# Side-chain swaps in an antibody Fv against a YjgF-like protein

Target, a YjgF-like protein from leotiomyceta: MSGKKVPVLTQDAPVPMPILSQGIVYKGVVYVSGSLGIIPSTGKFVDGTVADRTDQIFRSISAILKTAGSSLNSLIKVNIFLTNMSEFSTMNEAYAKNMPSGVMPVRTCVAVKGLPFGSDVEIECMAALE

Starting Fv: VH: QVQLQESGPGLVAPSQSLSITCTVSGFSLITWPVNWVRQPPGKGLEWLGMIWEGGITYYNSALKSRLSISKDNSKSQVFLKMNSLHTDDTARYYCARQGLYSMDYWGQGTTLTVSS VL: DIVLTQSPASLSASVGETVTITCRASGNIEKALAWYQQKQGKSPQLLVYYASNLEDGVPSRFSGSGSGTQYSLKINSLQPEDFGSYYCQHSYYLPLTFGGGTKLEIK

Predicted complex (target, then binder):
Amino acid sequence: MSGKKVPVLTQDAPVPMPILSQGIVYKGVVYVSGSLGIIPSTGKFVDGTVADRTDQIFRSISAILKTAGSSLNSLIKVNIFLTNMSEFSTMNEAYAKNMPSGVMPVRTCVAVKGLPFGSDVEIECMAALE
Amino acid sequence: QVQLQESGPGLVAPSQSLSITCTVSGFSLITWPVNWVRQPPGKGLEWLGMIWEGGITYYNSALKSRLSISKDNSKSQVFLKMNSLHTDDTARYYCARQGLYSMDYWGQGTTLTVSS
Amino acid sequence: DIVLTQSPASLSASVGETVTITCRASGNIEKALAWYQQKQGKSPQLLVYYASNLEDGVPSRFSGSGSGTQYSLKINSLQPEDFGSYYCQHSYYLPLTFGGGTKLEIK
């Protein structure tokens, strides 16, 4: 079965770096690039804690999903990358607030040595089209 | 404190090769891309290429056949090599850190003169 | 490739005047545009990123604006130290490109 990948672009999420797309729709699934806690209107990282950056990440993911014809309610898989696992609990507070009330997505959270531009959290995901 | 510093040969004969080293401090090459930019005397800025985290490189298409960018993360160094030099390659060469939407820190630059 | 067309190419103005430099992109660059100042004999210095964010330490008389394909840098109440060249640059597509530059001379 041949399929054509379709890029997703919205002004309500951070402008993507030139070597990636915000999202790709392929065969009924939306693949969302690893998102950083950047405010779309200013291009700056959200001040504060990893929780504040996580909230912004989910606002950005939600915008990308909505543009593609999906939503946070249709999340399938969420991958979370932290530079410090001591921040897991704080990140998880924001994560939980952004999750749907229904079926939860599958999840992985790991620590990494570093993230782009010195970020402390990055989240990628996949969601079903609605 | 973020710093970048270029070092190069200064004077090179035509047809030879250029090698310039950018030594960085105050940030990690693992998580920050670095650009190379040149400026011929009295002229504007010309982007030469960049190296992203993970080592992926991109180049100015007009110069791609002559350019090579590499890095050594452990030494905090980025390398620019250019082959088959011509007098038109005379310029000041800069390395600059790539931020989210800008080149936020620049080295002082190093001058290359290509002359017989 | 995105071509950035700066205008004017050169500009003379008196201390205290307000000047505007424009940068037109050949395609939408979604505010991924920066402005640099280069004083004679020095490295470029970032002034504005993401079209309108003023870099720390840059005087408030500088401001950037624009979206889509049209961008501008405004300098209010021009000072003698503002002499130099100004470049726009985008980071939306590869290759990254600079505008041709604007040389600002103080009368």

Numbering is sequential along each chain. Antibody residues are marked heavy or light, and unmarked residues belong to the target. Every structure and every effect on binding described here is computed, not measured.

The site lies in the target's loops. At the start, heavy Thr31, Trp32, Pro33 and Leu100 gather around the target's Phe117, while heavy Trp52 covers Met17, Pro18 and Ile19. Heavy Tyr101 and light Tyr50 reach both Val15 and the stretch from Pro40 to Gly43. Each design is built on and compared with the reference, the best design so far.

Design 1. Carrying arginine in place of light Glu30 and alanine in place of light Tyr93, the Fv is predicted to bind more strongly than the starting reference. Light 30, in CDR-L1, trades a hydrogen bond to Gln11 and contact with Val15 for packing against Leu9. Light 93 only grazes Pro18 either way. Neither swap can be credited alone, and both enter the reference.

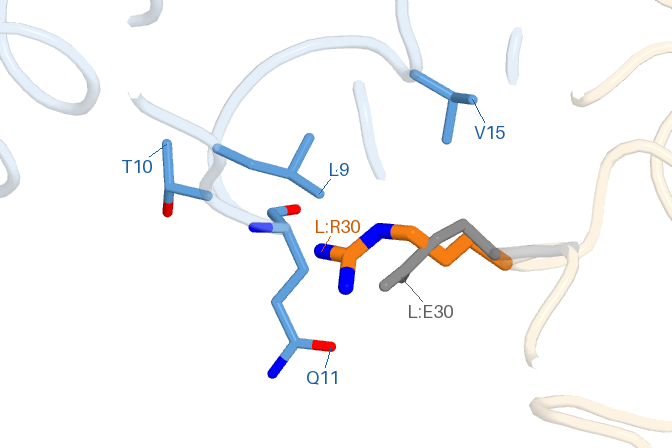
Arginine (new, orange) in place of light Glu30 (old, gray), with target Leu9, Gln11 and Val15 in blue. Dashes in these pictures mark polar contacts in a single prediction; the discussion ignores those that don't recur across predictions.

Design 2. Evaluated next are glutamate in place of heavy Tyr101 and alanine in place of light Tyr50. This Fv is predicted to bind far more weakly than the reference. The tyrosines donate hydrogen bonds to the backbone of Val15 and Pro40, respectively, which neither replacement side chain can normally do. The glutamate keeps only packing on Val15, and the alanine has no lasting contact.

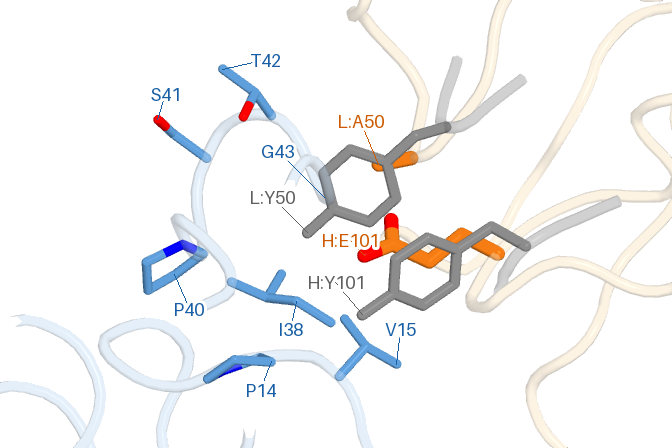
Glutamate in place of heavy Tyr101 and alanine in place of light Tyr50, with target Val15, Pro40 and Gly43.

Design 3. Consider tyrosine in place of heavy Thr31 and methionine in place of heavy Trp32. Together they hurt predicted binding. The methionine still meets Phe117. The tyrosine reaches Lys113 and bonds to the Gly114 backbone, but gives up Leu115 and a backbone-to-backbone hydrogen bond with Phe117, suggesting that CDR-H1 sits less well.

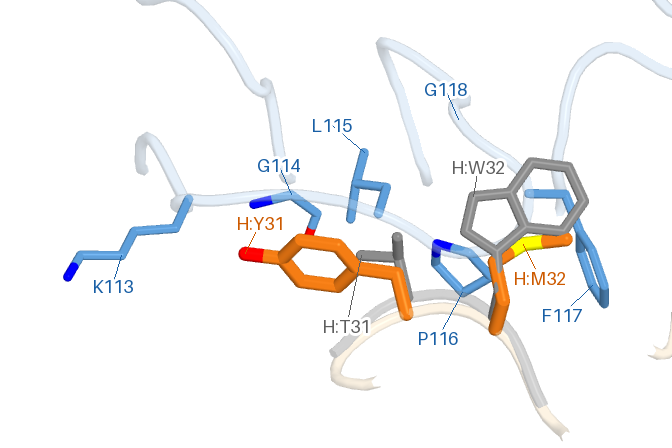
Tyrosine in place of heavy Thr31 and methionine in place of heavy Trp32, with target Lys113 through Gly118.

Design 4. With serine in place of heavy Thr31, leucine in place of heavy Trp32 and aspartate in place of light Leu96, modelled binding deteriorates sharply. The leucine retains contact with Phe117, but the serine barely reaches that loop and lacks the backbone bond. Light 96 remains at the fringe of Pro18, which heavy Trp52 no longer covers. A charge near this nonpolar patch may add to the cost.

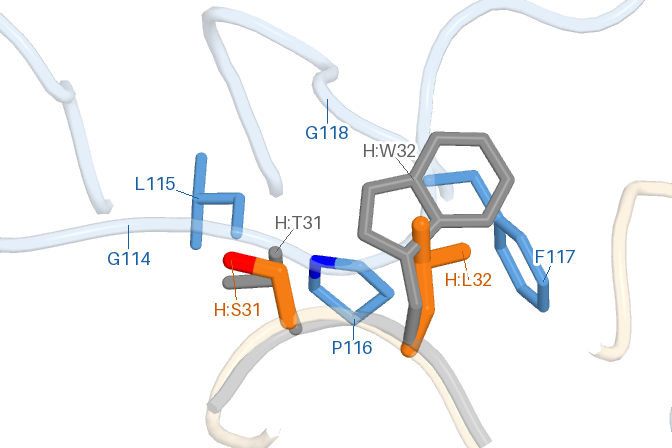
Serine in place of heavy Thr31 and leucine in place of heavy Trp32, with target Gly114 through Gly118.

Design 5. The computed effect of tyrosine in place of heavy Trp32 and aspartate in place of heavy Tyr101 is strongly detrimental. No reliable bound arrangement emerges, so the new contacts cannot be read. A short, charged aspartate is plausibly a poor substitute for a ring that lies against Val15, Met17 and Gly43.

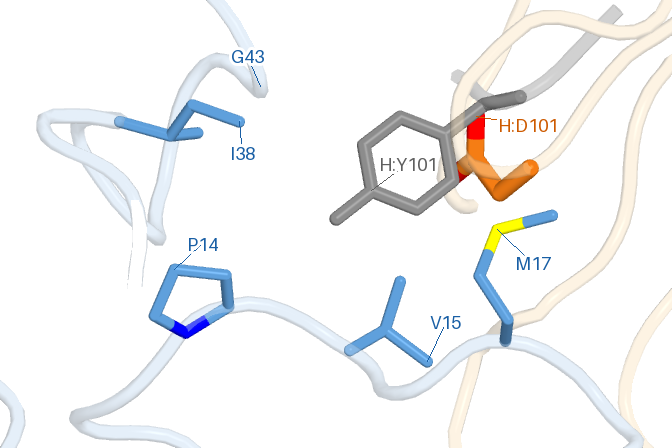
Aspartate in place of heavy Tyr101, with target Val15, Met17 and Gly43.

Design 6. Think of phenylalanine in place of heavy Trp32 and leucine in place of heavy Gly99 as a predicted upgrade to binding. The smaller ring keeps its contact with Phe117. In CDR-H3, leucine now packs against that same residue, which glycine hardly reaches. Fuller nonpolar cover of Phe117 is a likely reason for the gain, and both swaps join the reference.

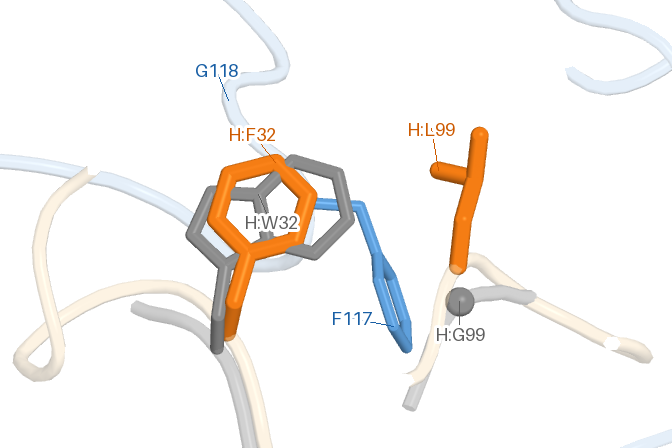
Phenylalanine in place of heavy Trp32 and leucine in place of heavy Gly99, with target Phe117 and Gly118.

Design 7. Carrying tryptophan in place of light Arg30 and phenylalanine in place of light Leu94, the Fv is expected to be a much weaker binder than the reference. Both rings touch more of the target: tryptophan adds Gln11 and Val15, and phenylalanine adds Ile19. However, heavy Trp52 loses Pro18 and light Asn53 loses Lys44, so the bulk may displace existing packing.

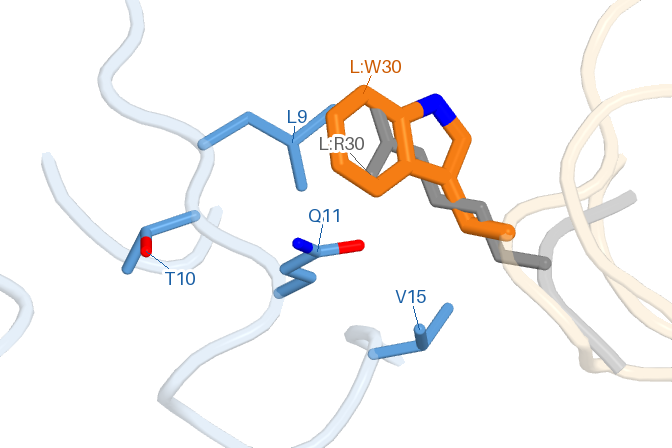
Tryptophan in place of light Arg30, with target Leu9, Gln11 and Val15.

Design 8. Evaluated here are glutamate in place of heavy Leu99 and aspartate in place of light Tyr92. Predicted binding is far weaker. These positions lose their packing on Phe117 and Val15, respectively, and heavy Pro33 also slips off Phe117. Carboxylates are costly to strip of water and probably suit these nonpolar partners badly.

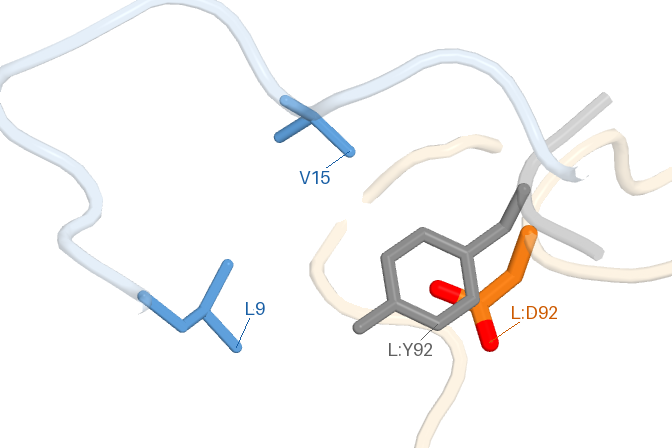
Aspartate in place of light Tyr92, with target Leu9 and Val15.

Design 9. Take serine in place of heavy Thr31 and tyrosine back in place of light Ala93. The pair badly hurts modelled binding. Serine keeps the Phe117 backbone bond and exchanges packing on Gly114 and Leu115 for a hydrogen bond to the Leu115 backbone. The tyrosine only brushes Pro18. Elsewhere, heavy Pro33 and heavy Leu99 lose Phe117 and heavy Leu100 loses Phe45, a loosening that the local contacts do not explain.

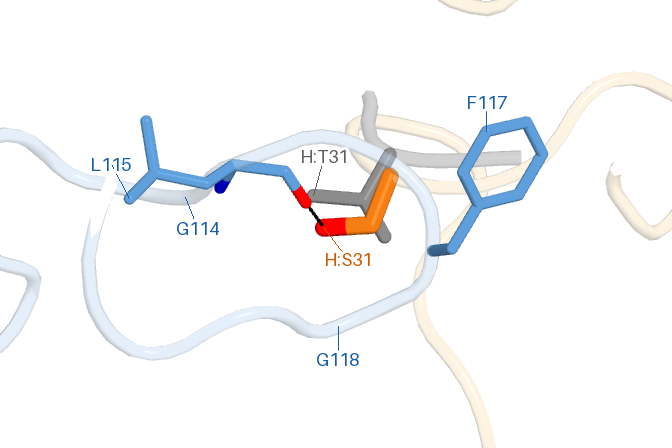
Serine in place of heavy Thr31, with target Gly114, Leu115 and Phe117.

Design 10. With glutamine in place of heavy Glu53, tyrosine in place of heavy Leu99 and leucine in place of light Tyr50, predicted binding deteriorates. Heavy 53 stays marginal to Pro116, while the new tyrosine spans Phe45 and Phe117. Light 50 loses its bond to the Pro40 backbone and most of its packing. That loss may outweigh both the added ring and a new salt bridge from light Asp56 to Lys44.

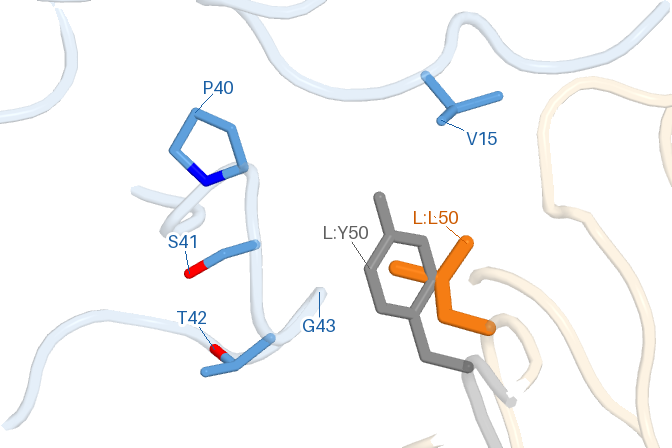
Leucine in place of light Tyr50, with target Val15, Pro40, Thr42 and Gly43.

Design 11. The predicted effect of glutamine in place of heavy Glu53 and tryptophan in place of heavy Tyr58 is highly detrimental. These CDR-H2 positions keep their contacts, faint with Pro116 and close with Ile19, and so offer no direct explanation. The cost may arise in CDR-H3, where heavy Leu99, Leu100 and Tyr101 lose the target's Phe117, Phe45 and Met17, respectively.

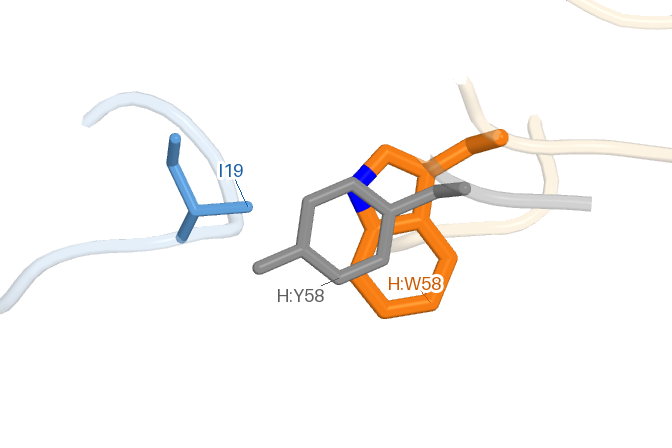
Tryptophan in place of heavy Tyr58, with target Ile19.

Design 12. Think of serine in place of heavy Thr31, aspartate in place of heavy Tyr58 and phenylalanine in place of heavy Leu99 as an upgrade to computed binding. The phenylalanine meets Phe45 as well as Phe117, extending an aromatic cluster. The serine again bonds to the backbone of Leu115 and Phe117, while the aspartate largely lets go of Ile19. The ring is a plausible source of the gain, though it is not tested alone. All three swaps pass into the reference.

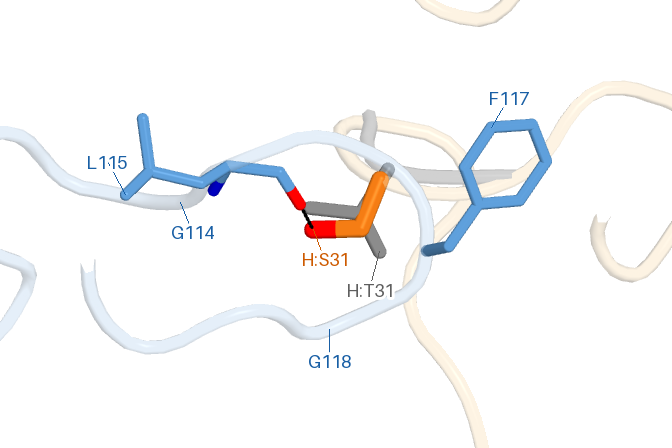
Serine in place of heavy Thr31, with target Leu115, Phe117 and Gly118.

Design 13. Carrying serine in place of heavy Pro33 and phenylalanine in place of light Asn53, the Fv is predicted to bind much more weakly. Proline rests against Phe117, whereas serine finds no stable partner. The phenylalanine lies on Ser41 and Thr42, but leaves Lys44 and cannot supply asparagine's hydrogen bond to the Thr42 backbone. Either swap could be responsible.

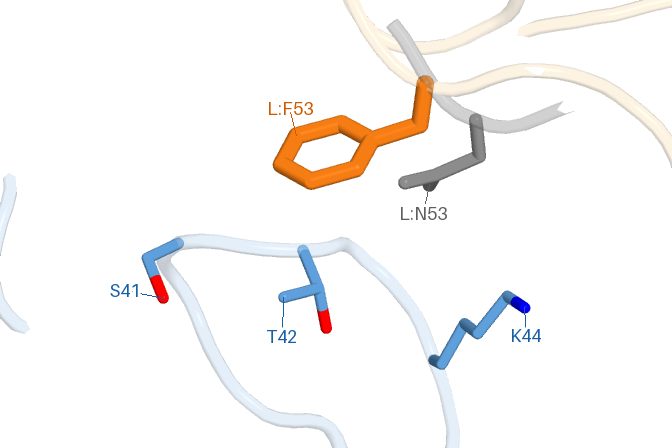
Phenylalanine in place of light Asn53, with target Ser41, Thr42 and Lys44.

Design 14. Evaluated together are leucine in place of heavy Ile56 and tyrosine in place of heavy Gln98. This Fv is expected to bind more weakly than the reference. Heavy 56 skims Ile19 as before, and the tyrosine turns a faint contact with Phe117 into close packing. The contacts do not account for the decline.

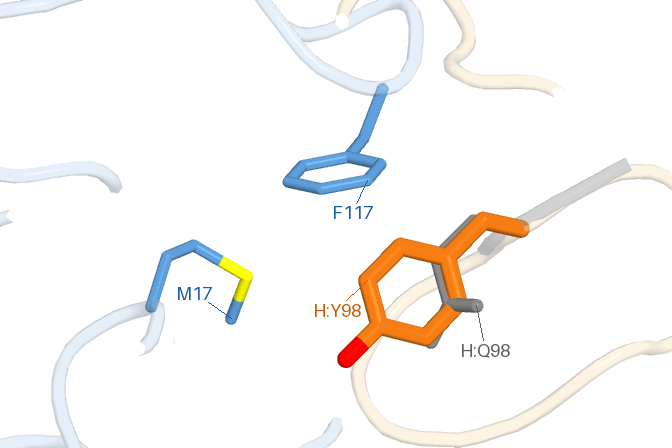
Tyrosine in place of heavy Gln98, with target Met17 and Phe117.

Design 12 is the best overall, with a confidently modelled interface and far better predicted binding than the start. It carries heavy Ser31, Phe32, Asp58 and Phe99, along with light Arg30 and Ala93.

Final Fv: VH: QVQLQESGPGLVAPSQSLSITCTVSGFSLISFPVNWVRQPPGKGLEWLGMIWEGGITDYNSALKSRLSISKDNSKSQVFLKMNSLHTDDTARYYCARQFLYSMDYWGQGTTLTVSS VL: DIVLTQSPASLSASVGETVTITCRASGNIRKALAWYQQKQGKSPQLLVYYASNLEDGVPSRFSGSGSGTQYSLKINSLQPEDFGSYYCQHSYALPLTFGGGTKLEIK

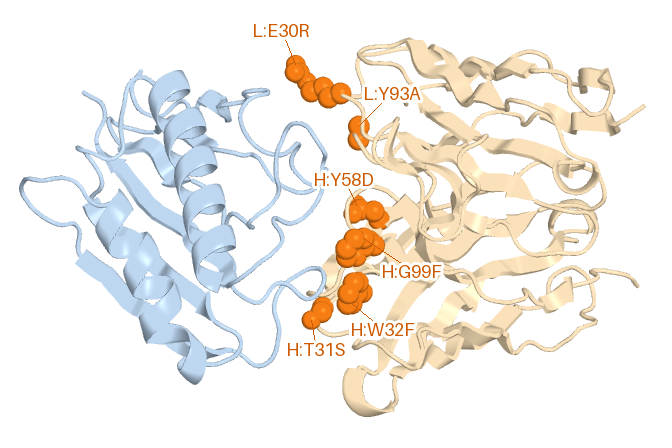
The final complex, with the target in pale blue, the Fv in pale orange and side chains that differ from the start as orange spheres.

Against this target, the predictions favor a nonpolar enclosure for Phe117 and Phe45, built from phenylalanines at heavy 32 and 99, proline at heavy 33 and leucine at heavy 100. Beside it, they favor a small threonine or serine at heavy 31 that keeps the backbone bond to Phe117. The aromatic rings of heavy Trp52 and light Tyr92 cover the loop from Val15 to Ile19. The target's exposed backbone calls for hydrogen-bond donors: heavy Tyr101 to Val15, light Tyr50 to Pro40 and light Asn53 to Thr42.

Because the swaps come in groups, each preference is an inference. The predictions disfavor designs that remove those donors, put acids at heavy 99, heavy 101 or light 92, or add larger rings at heavy 31, 58 or 98 or at light 30 or 94. An extra contact is no guarantee of a gain, especially when the packing around Phe117 and Phe45 loosens.